Interviewer: The starting design is a nanobody with this sequence: DVQLQASGGGSVQAGGSLRLSCVASQNIEDIQYMGWYRQVPGSQRERVALIRGSSTKKAGSVEGRFTISRDNAKNSIYLQMNNLKPEDSAVYYCRAALMGGYWGQGTQVTVSS

Its target is a predicted nucleotidyltransferase from Eubacteriales: MVQTNAVKENINKLINDLQKKNIRVSYIVLYGSHAKGRAGKDSDIDIAVISPDFGQNPLNDSKVVYKSIFNLDIEPNFDVKTFSLEEFEKNNHYFVKEIKRTGKKIYPSV

The predicted pose of the binder on its target:
Amino acid sequence: MVQTNAVKENINKLINDLQKKNIRVSYIVLYGSHAKGRAGKDSDIDIAVISPDFGQNPLNDSKVVYKSIFNLDIEPNFDVKTFSLEEFEKNNHYFVKEIKRTGKKIYPSV
Amino acid sequence: DVQLQASGGGSVQAGGSLRLSCVASQNIEDIQYMGWYRQVPGSQRERVALIRGSSTKKAGSVEGRFTISRDNAKNSIYLQMNNLKPEDSAVYYCRAALMGGYWGQGTQVTVSS
């Protein structure tokens, strides 16, 4: 079972920091073993960050997100993937399909 | 994928020192950050120290005693552990973040009183 309060607090910090950097966040999806319940107490928390401002340079997109995680002192067990909004909506990447199949959209909150 | 090889653990008496090393399979200038974690059986891994470029962060319990550093030419980070205490005994793990998180195998540190 996912520890949603601590994860949600860290996600909100991340979103706020990215927005200060003019990066819009469309979705954040929790996926993998934590989305399906408990995989192990030491497993990384797998999240996907989807933004219309991502896609032109995936390495730089990843750098921006991990820089925010580091600077915000967020528990560094987040394993982050970044996708453009177009990539995520078009399902053109098999890994996106897996994230949609196994994941829980935790942002926006319903 | 990033492969991480940690070494330098061992047994020492309280007050002693050890230096841990972690070698990465990729250029560490491309890695977002690296760090050291430790784990006592039955507990979660706890963050000990992180490094990103020249910036470092350390747990309060090791402040003033441990120093994290990097050597880009050797694709390595180090943890210098001074004034070791029995409560520092744990398996120490190296972690790297790139386009995902990667863990090395642990190296055991045992501090006897």

How does it sit?

Designer: Every structure and binding outcome here is computed, not measured. Numbering runs sequentially along each chain, without an antibody scheme. The nanobody's CDR1 and CDR2 lie against a target helix bearing Lys63, Tyr66 and Phe70. CDR3 reaches the target's Leu59 and the strand containing Phe78 and Asp79, while the framework meets charged target loops around Asp44 and Asp73.

Interviewer: Could Y33W give the binder a tighter hold?

Designer: No, a looser hold is predicted. The binder's Tyr33, in CDR1, rests against the target's Tyr66 and Phe70. With tryptophan, no reliable pose emerges, perhaps because the larger ring does not fit.

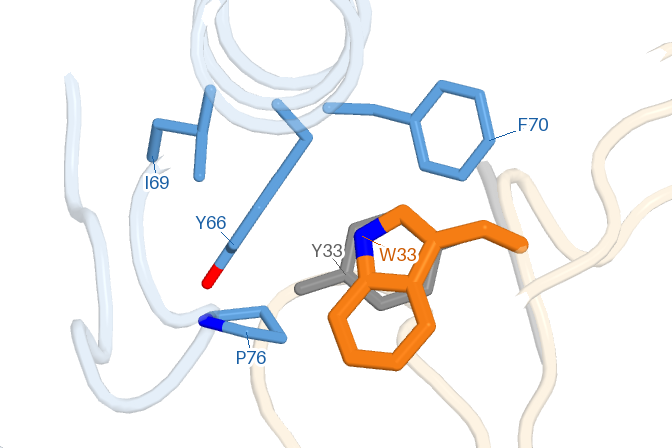
Y33W near the target's Tyr66 and Phe70, with the old side chain gray, the new one orange and target residues blue. These views use one predicted model apiece and draw its polar contacts as dashes; some don't hold up in repeat predictions, and the text doesn't count them.

Interviewer: What is the expected outcome of I51V?

Designer: Likely comparable to the incumbent, our best design so far, which remains the original. Isoleucine and valine at this CDR2 position both only graze the target's Phe70, so losing a carbon seems to matter little.

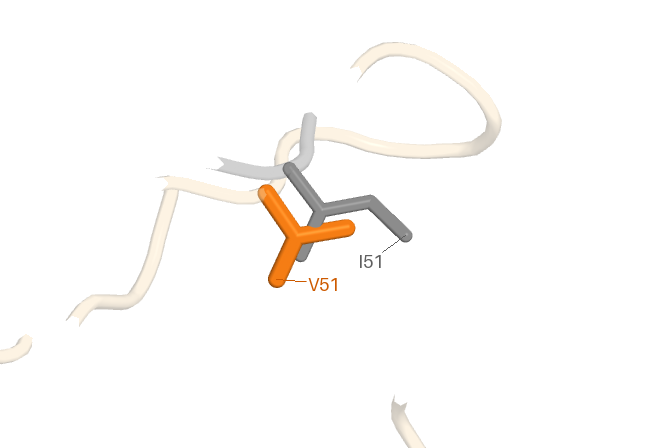
I51V, with no target residue near enough to draw.

Interviewer: How would you describe the impact of L98M on binding?

Designer: Negligible, most likely, so leucine stays. In CDR3, its backbone hydrogen-bonds to the target's Ser62, whereas methionine merely brushes Ser62 and Tyr66. A new salt bridge from the binder's Arg45 to the target's Asp42 may offset the loss.

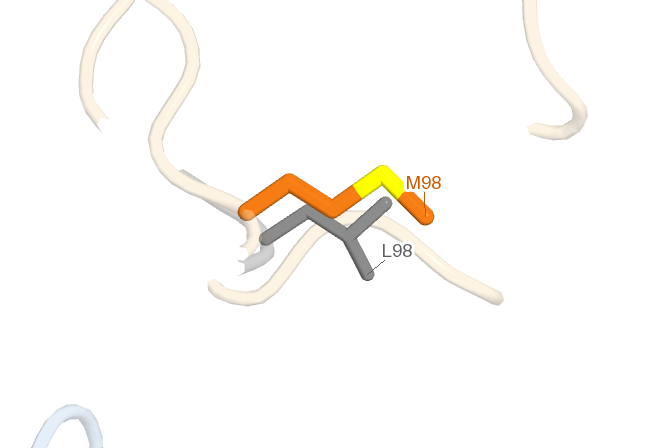
L98M, with no target residue within drawing range.

Interviewer: Is G101A an upgrade?

Designer: Yes, a large predicted upgrade, and it becomes the incumbent. This CDR3 position keeps its backbone hydrogen bond to the target's Asp79, and alanine now also packs against that residue. The methyl group may fill a gap and steady the loop. The gain comes despite the binder's Arg52 now lying near the target's similarly charged Lys67.

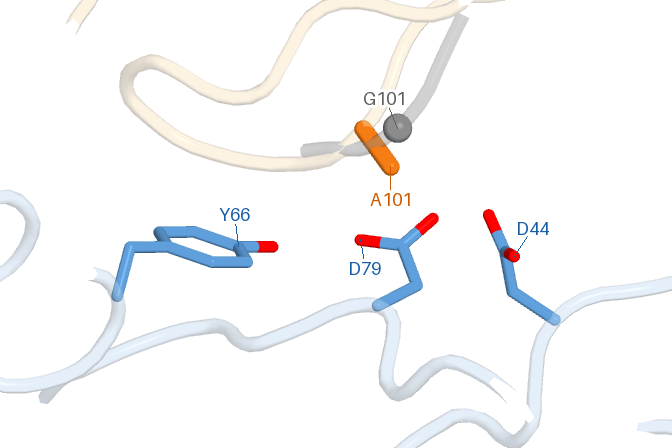
G101A with the target's Asp44, Tyr66 and Asp79.

Interviewer: Does R95Q do anything to binding at all?

Designer: Yes, it is predicted to weaken it, so arginine stays. The binder's Arg95, in CDR3, forms a salt bridge with the target's Asp44, lies against Asn77 and hydrogen-bonds to the Phe78 backbone. Glutamine, shorter and neutral, hardly reaches Asn77 and loses the rest. That target asparagine gains a hydrogen bond from the binder's Tyr33 but loses contact with its Tyr37.

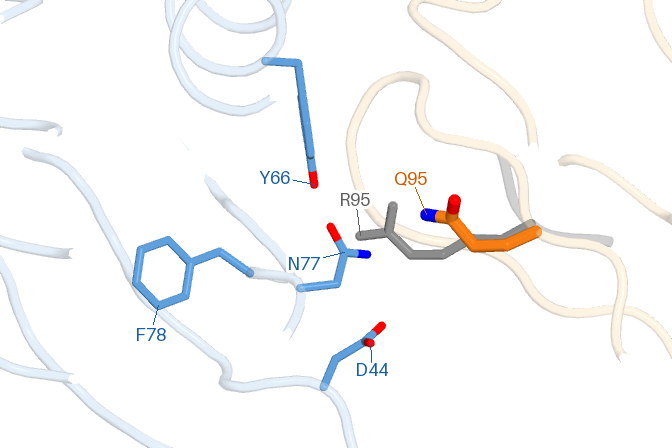
R95Q with the target's Asp44, Asn77 and Phe78.

Interviewer: Could Y33G tighten the hold?

Designer: No, the modelled hold is far looser, and the mutation is dropped. Glycine removes the ring that meets the target's Tyr66 and Phe70, and the binder has no dependable placement. That aromatic packing may help anchor it.

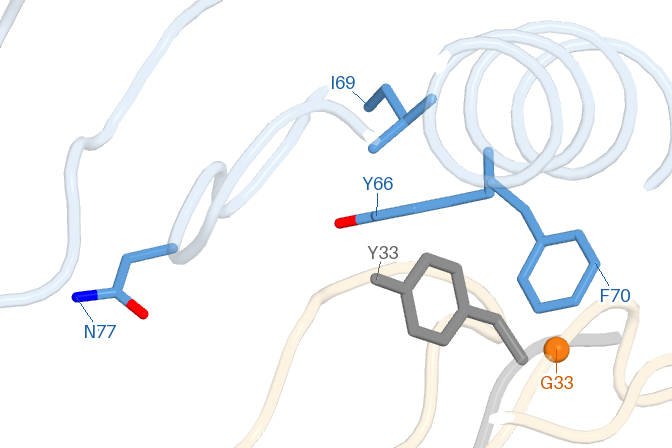
Y33G with the target's Tyr66, Ile69 and Phe70.

Interviewer: What should we expect from L98Y against the incumbent?

Designer: Binding is likely improved, and tyrosine is carried forward alongside G101A. In this background, both leucine and tyrosine pack against the target's Leu59 and make a backbone hydrogen bond to Ser62. The ring might cover Leu59 better, but the contacts alone do not explain the gain.

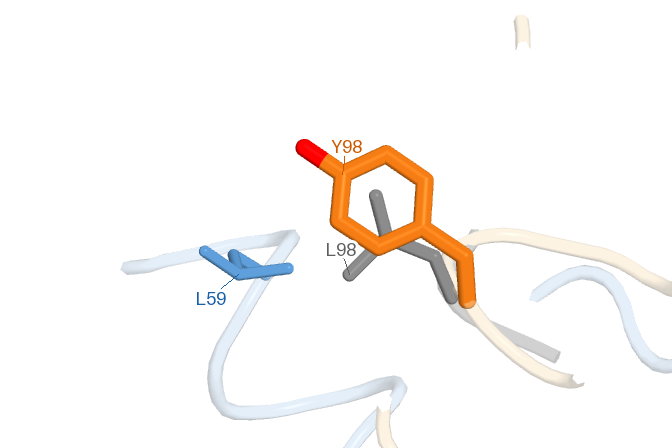
L98Y beside the target's Leu59.

Interviewer: What is the impact of R95E?

Designer: Strongly negative, most likely, so it is discarded. Glutamate hydrogen-bonds to the target's Asn77, as the binder's Tyr33 now does, but gives up arginine's links to Asp44 and the Phe78 backbone. Placing a negative charge near the target's Asp44 could explain a steeper drop than glutamine causes.

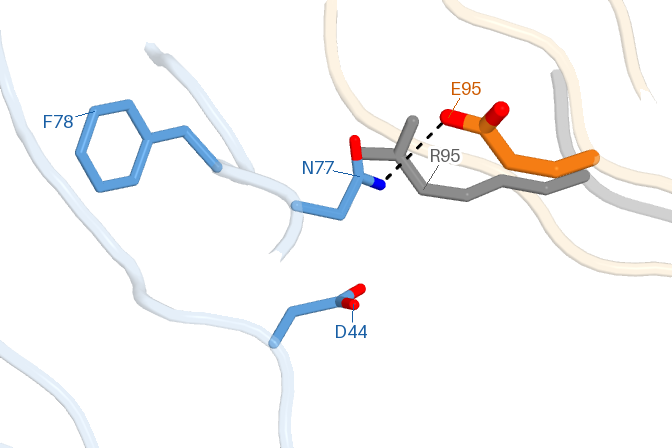
R95E with the target's Asp44, Asn77 and Phe78.

Interviewer: Would Q32A be an upgrade?

Designer: Yes, a predicted upgrade, and it joins the incumbent. In CDR1, alanine packs against the target's Lys63 and Tyr66, as glutamine does. The changes are nearby: the binder's Glu29 and Gly100 gain backbone hydrogen bonds to the target's Lys63 and Tyr66 respectively, and its Asp30 meets the target's Leu59. A smaller side chain may let both loops settle closer.

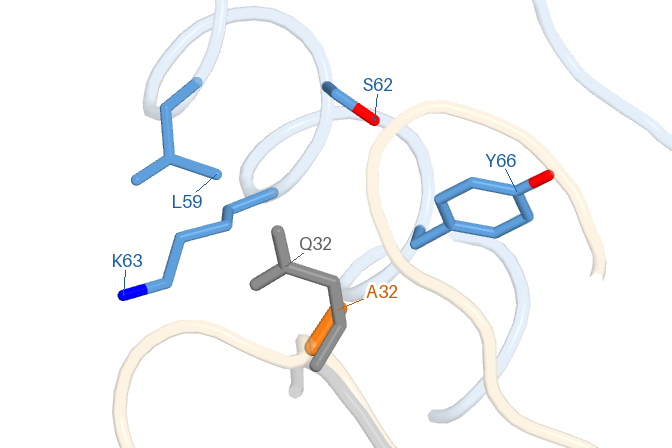
Q32A among the target's Leu59, Ser62, Lys63 and Tyr66.

Interviewer: Does R52S affect binding?

Designer: Not really, it is predicted to be neutral and is not adopted. The CDR2 arginine leans on the target's Lys67 and Phe70, while serine touches only Phe70. Relief from repulsion with Lys67 may balance the lost packing.

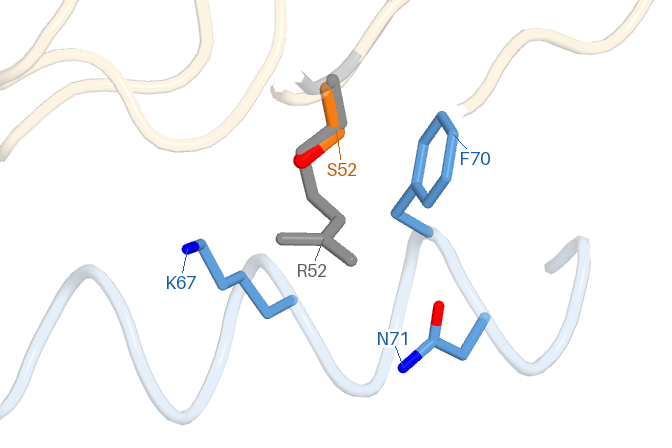
R52S with the target's Lys67, Phe70 and Asn71.

Interviewer: Could A97M give a firmer grip?

Designer: No, a looser one is expected, so alanine stays. Either CDR3 residue contacts the target's Tyr66, but with methionine the binder's Arg95 loses its bond to the target's Phe78 backbone, Gly100 its bond to Tyr66, and Trp103 its packing against Asp44. The extra bulk probably nudges the loop out of place.

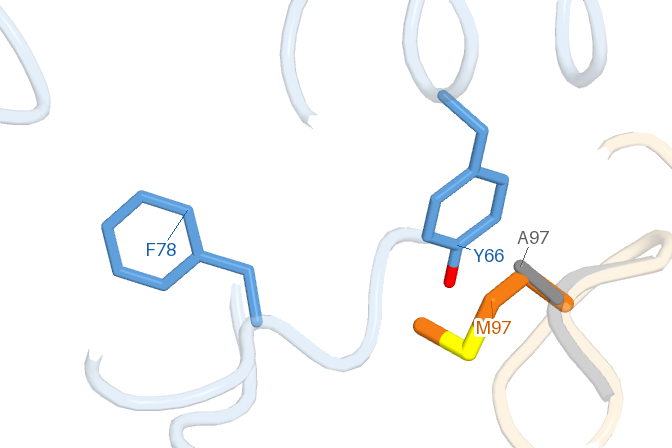
A97M with the target's Tyr66 and Phe78.

Interviewer: How is E29D expected to compare?

Designer: Likely on a par with the incumbent, which stands. This CDR1 position hydrogen-bonds to the target's Lys63 through its backbone in both versions, so side-chain length presumably matters little.

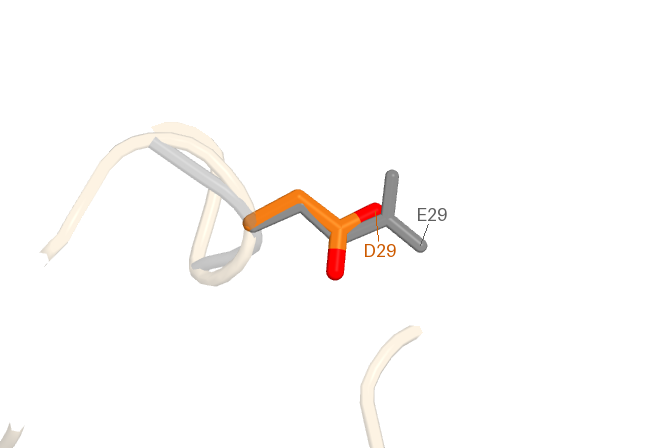
E29D, with no target residue close enough to show.

Interviewer: How would you describe the effect of D30N?

Designer: Negligible, most likely, and aspartate stays. Both residues rest against the target's Leu59 from CDR1, a nonpolar contact that should not need the charge.

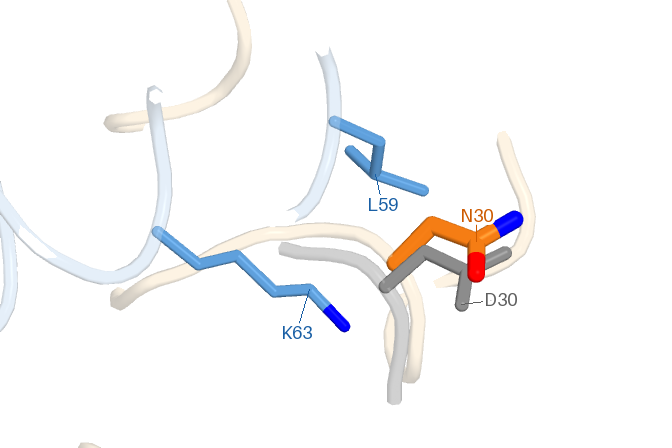
D30N near the target's Leu59 and Lys63.

Interviewer: Is Y33R an upgrade?

Designer: No, a severe predicted downgrade, with no trustworthy pose, so tyrosine remains. Arginine is flexible and charged, plausibly a poor substitute for a ring against the target's Tyr66 and Phe70. Taken with tryptophan and glycine, it suggests that size and aromatic character both matter.

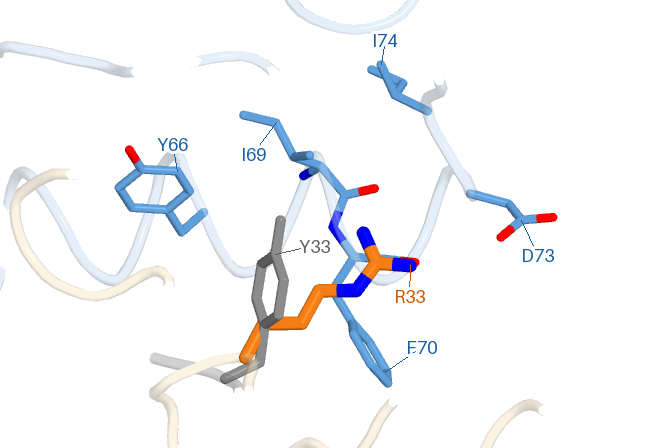
Y33R, laid onto the earlier design's pose, with the target's Tyr66, Phe70 and Asp73.

Interviewer: Does G100P change binding at all?

Designer: Yes, it is predicted to weaken it greatly, and it is rejected. The binder's Gly100 backbone hydrogen-bonds to the target's Tyr66, while the proline variant has no convincing pose. Proline lacks an amide hydrogen and restricts the backbone, either of which could disrupt CDR3.

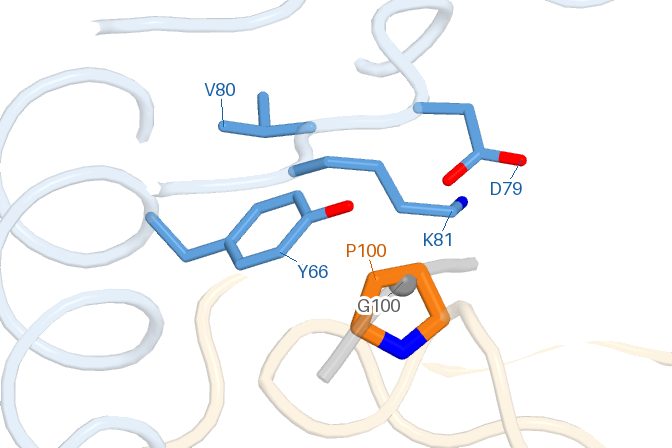
G100P with the target's Tyr66, Asp79, Val80 and Lys81.

Interviewer: Could D30E tighten the binder's hold?

Designer: No, the predicted hold stays similar, and the incumbent is unchanged. Glutamate meets the target's Leu59 just as aspartate does, so the added length seems to offer little.

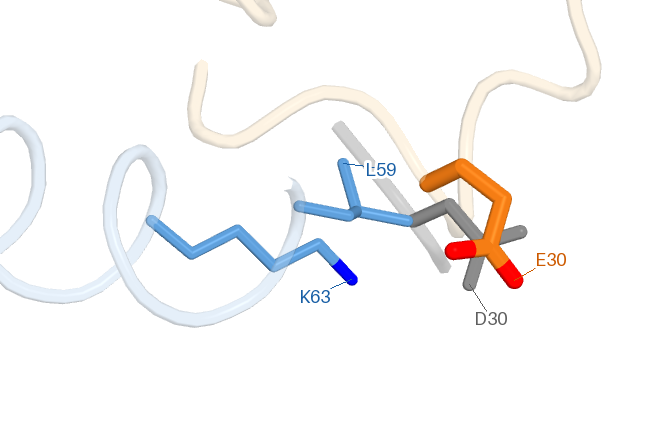
D30E near the target's Leu59 and Lys63.

Interviewer: What is the expected outcome of A101N?

Designer: Likely comparable, so alanine stays. Asparagine keeps the contacts with the target's Asp79 and adds hydrogen bonds to Asp44, Tyr66 and the Phe78 backbone. However, the binder's Arg95 loses its own links to Asp44 and Phe78, bonding to the target's Asn77 instead. Asparagine appears to take over partners that are already satisfied.

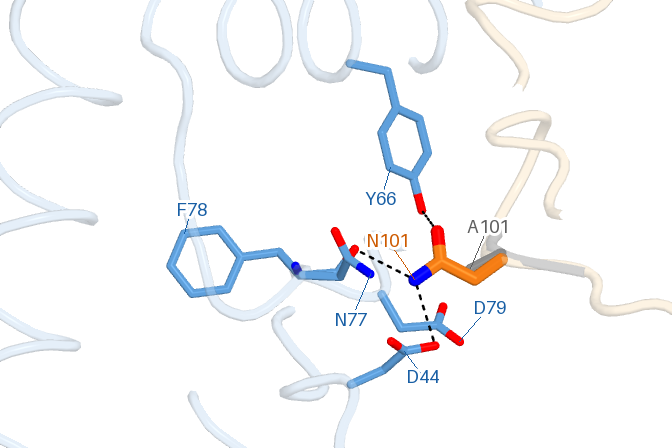
A101N with the target's Asp44, Tyr66, Phe78 and Asp79.

Interviewer: Which design comes out best?

Designer: Q32A/L98Y/G101A, with a confidently modelled interface and far better predicted binding than the start. Its sequence is: DVQLQASGGGSVQAGGSLRLSCVASQNIEDIAYMGWYRQVPGSQRERVALIRGSSTKKAGSVEGRFTISRDNAKNSIYLQMNNLKPEDSAVYYCRAAYMGAYWGQGTQVTVSS

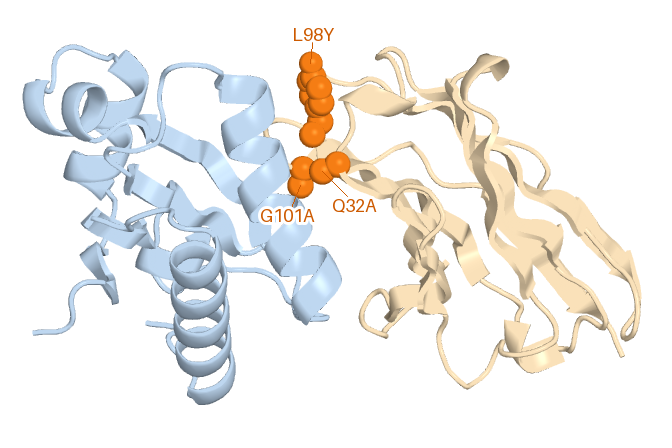
The final complex, with the target pale blue, the binder pale orange and the side chains that differ from the start as orange spheres.

Interviewer: What does this target want from a binder?

Designer: The predictions favor tyrosine at binder position 33, against the target's Tyr66 and Phe70, and arginine at 95, facing Asp44 and the Phe78 backbone. They favor small residues where the binder's loops approach closely: alanine at 32 and 97, and glycine at 100. Binder position 101 does better with alanine than glycine against the target's Asp79, with no further gain from asparagine, and 98 does best with tyrosine beside Leu59.

Binder positions 29, 30, 51 and 52 tolerate the substitutions tried. The models argue against tryptophan, glycine or arginine at 33, glutamine or especially glutamate at 95, added bulk at 97, and proline at 100.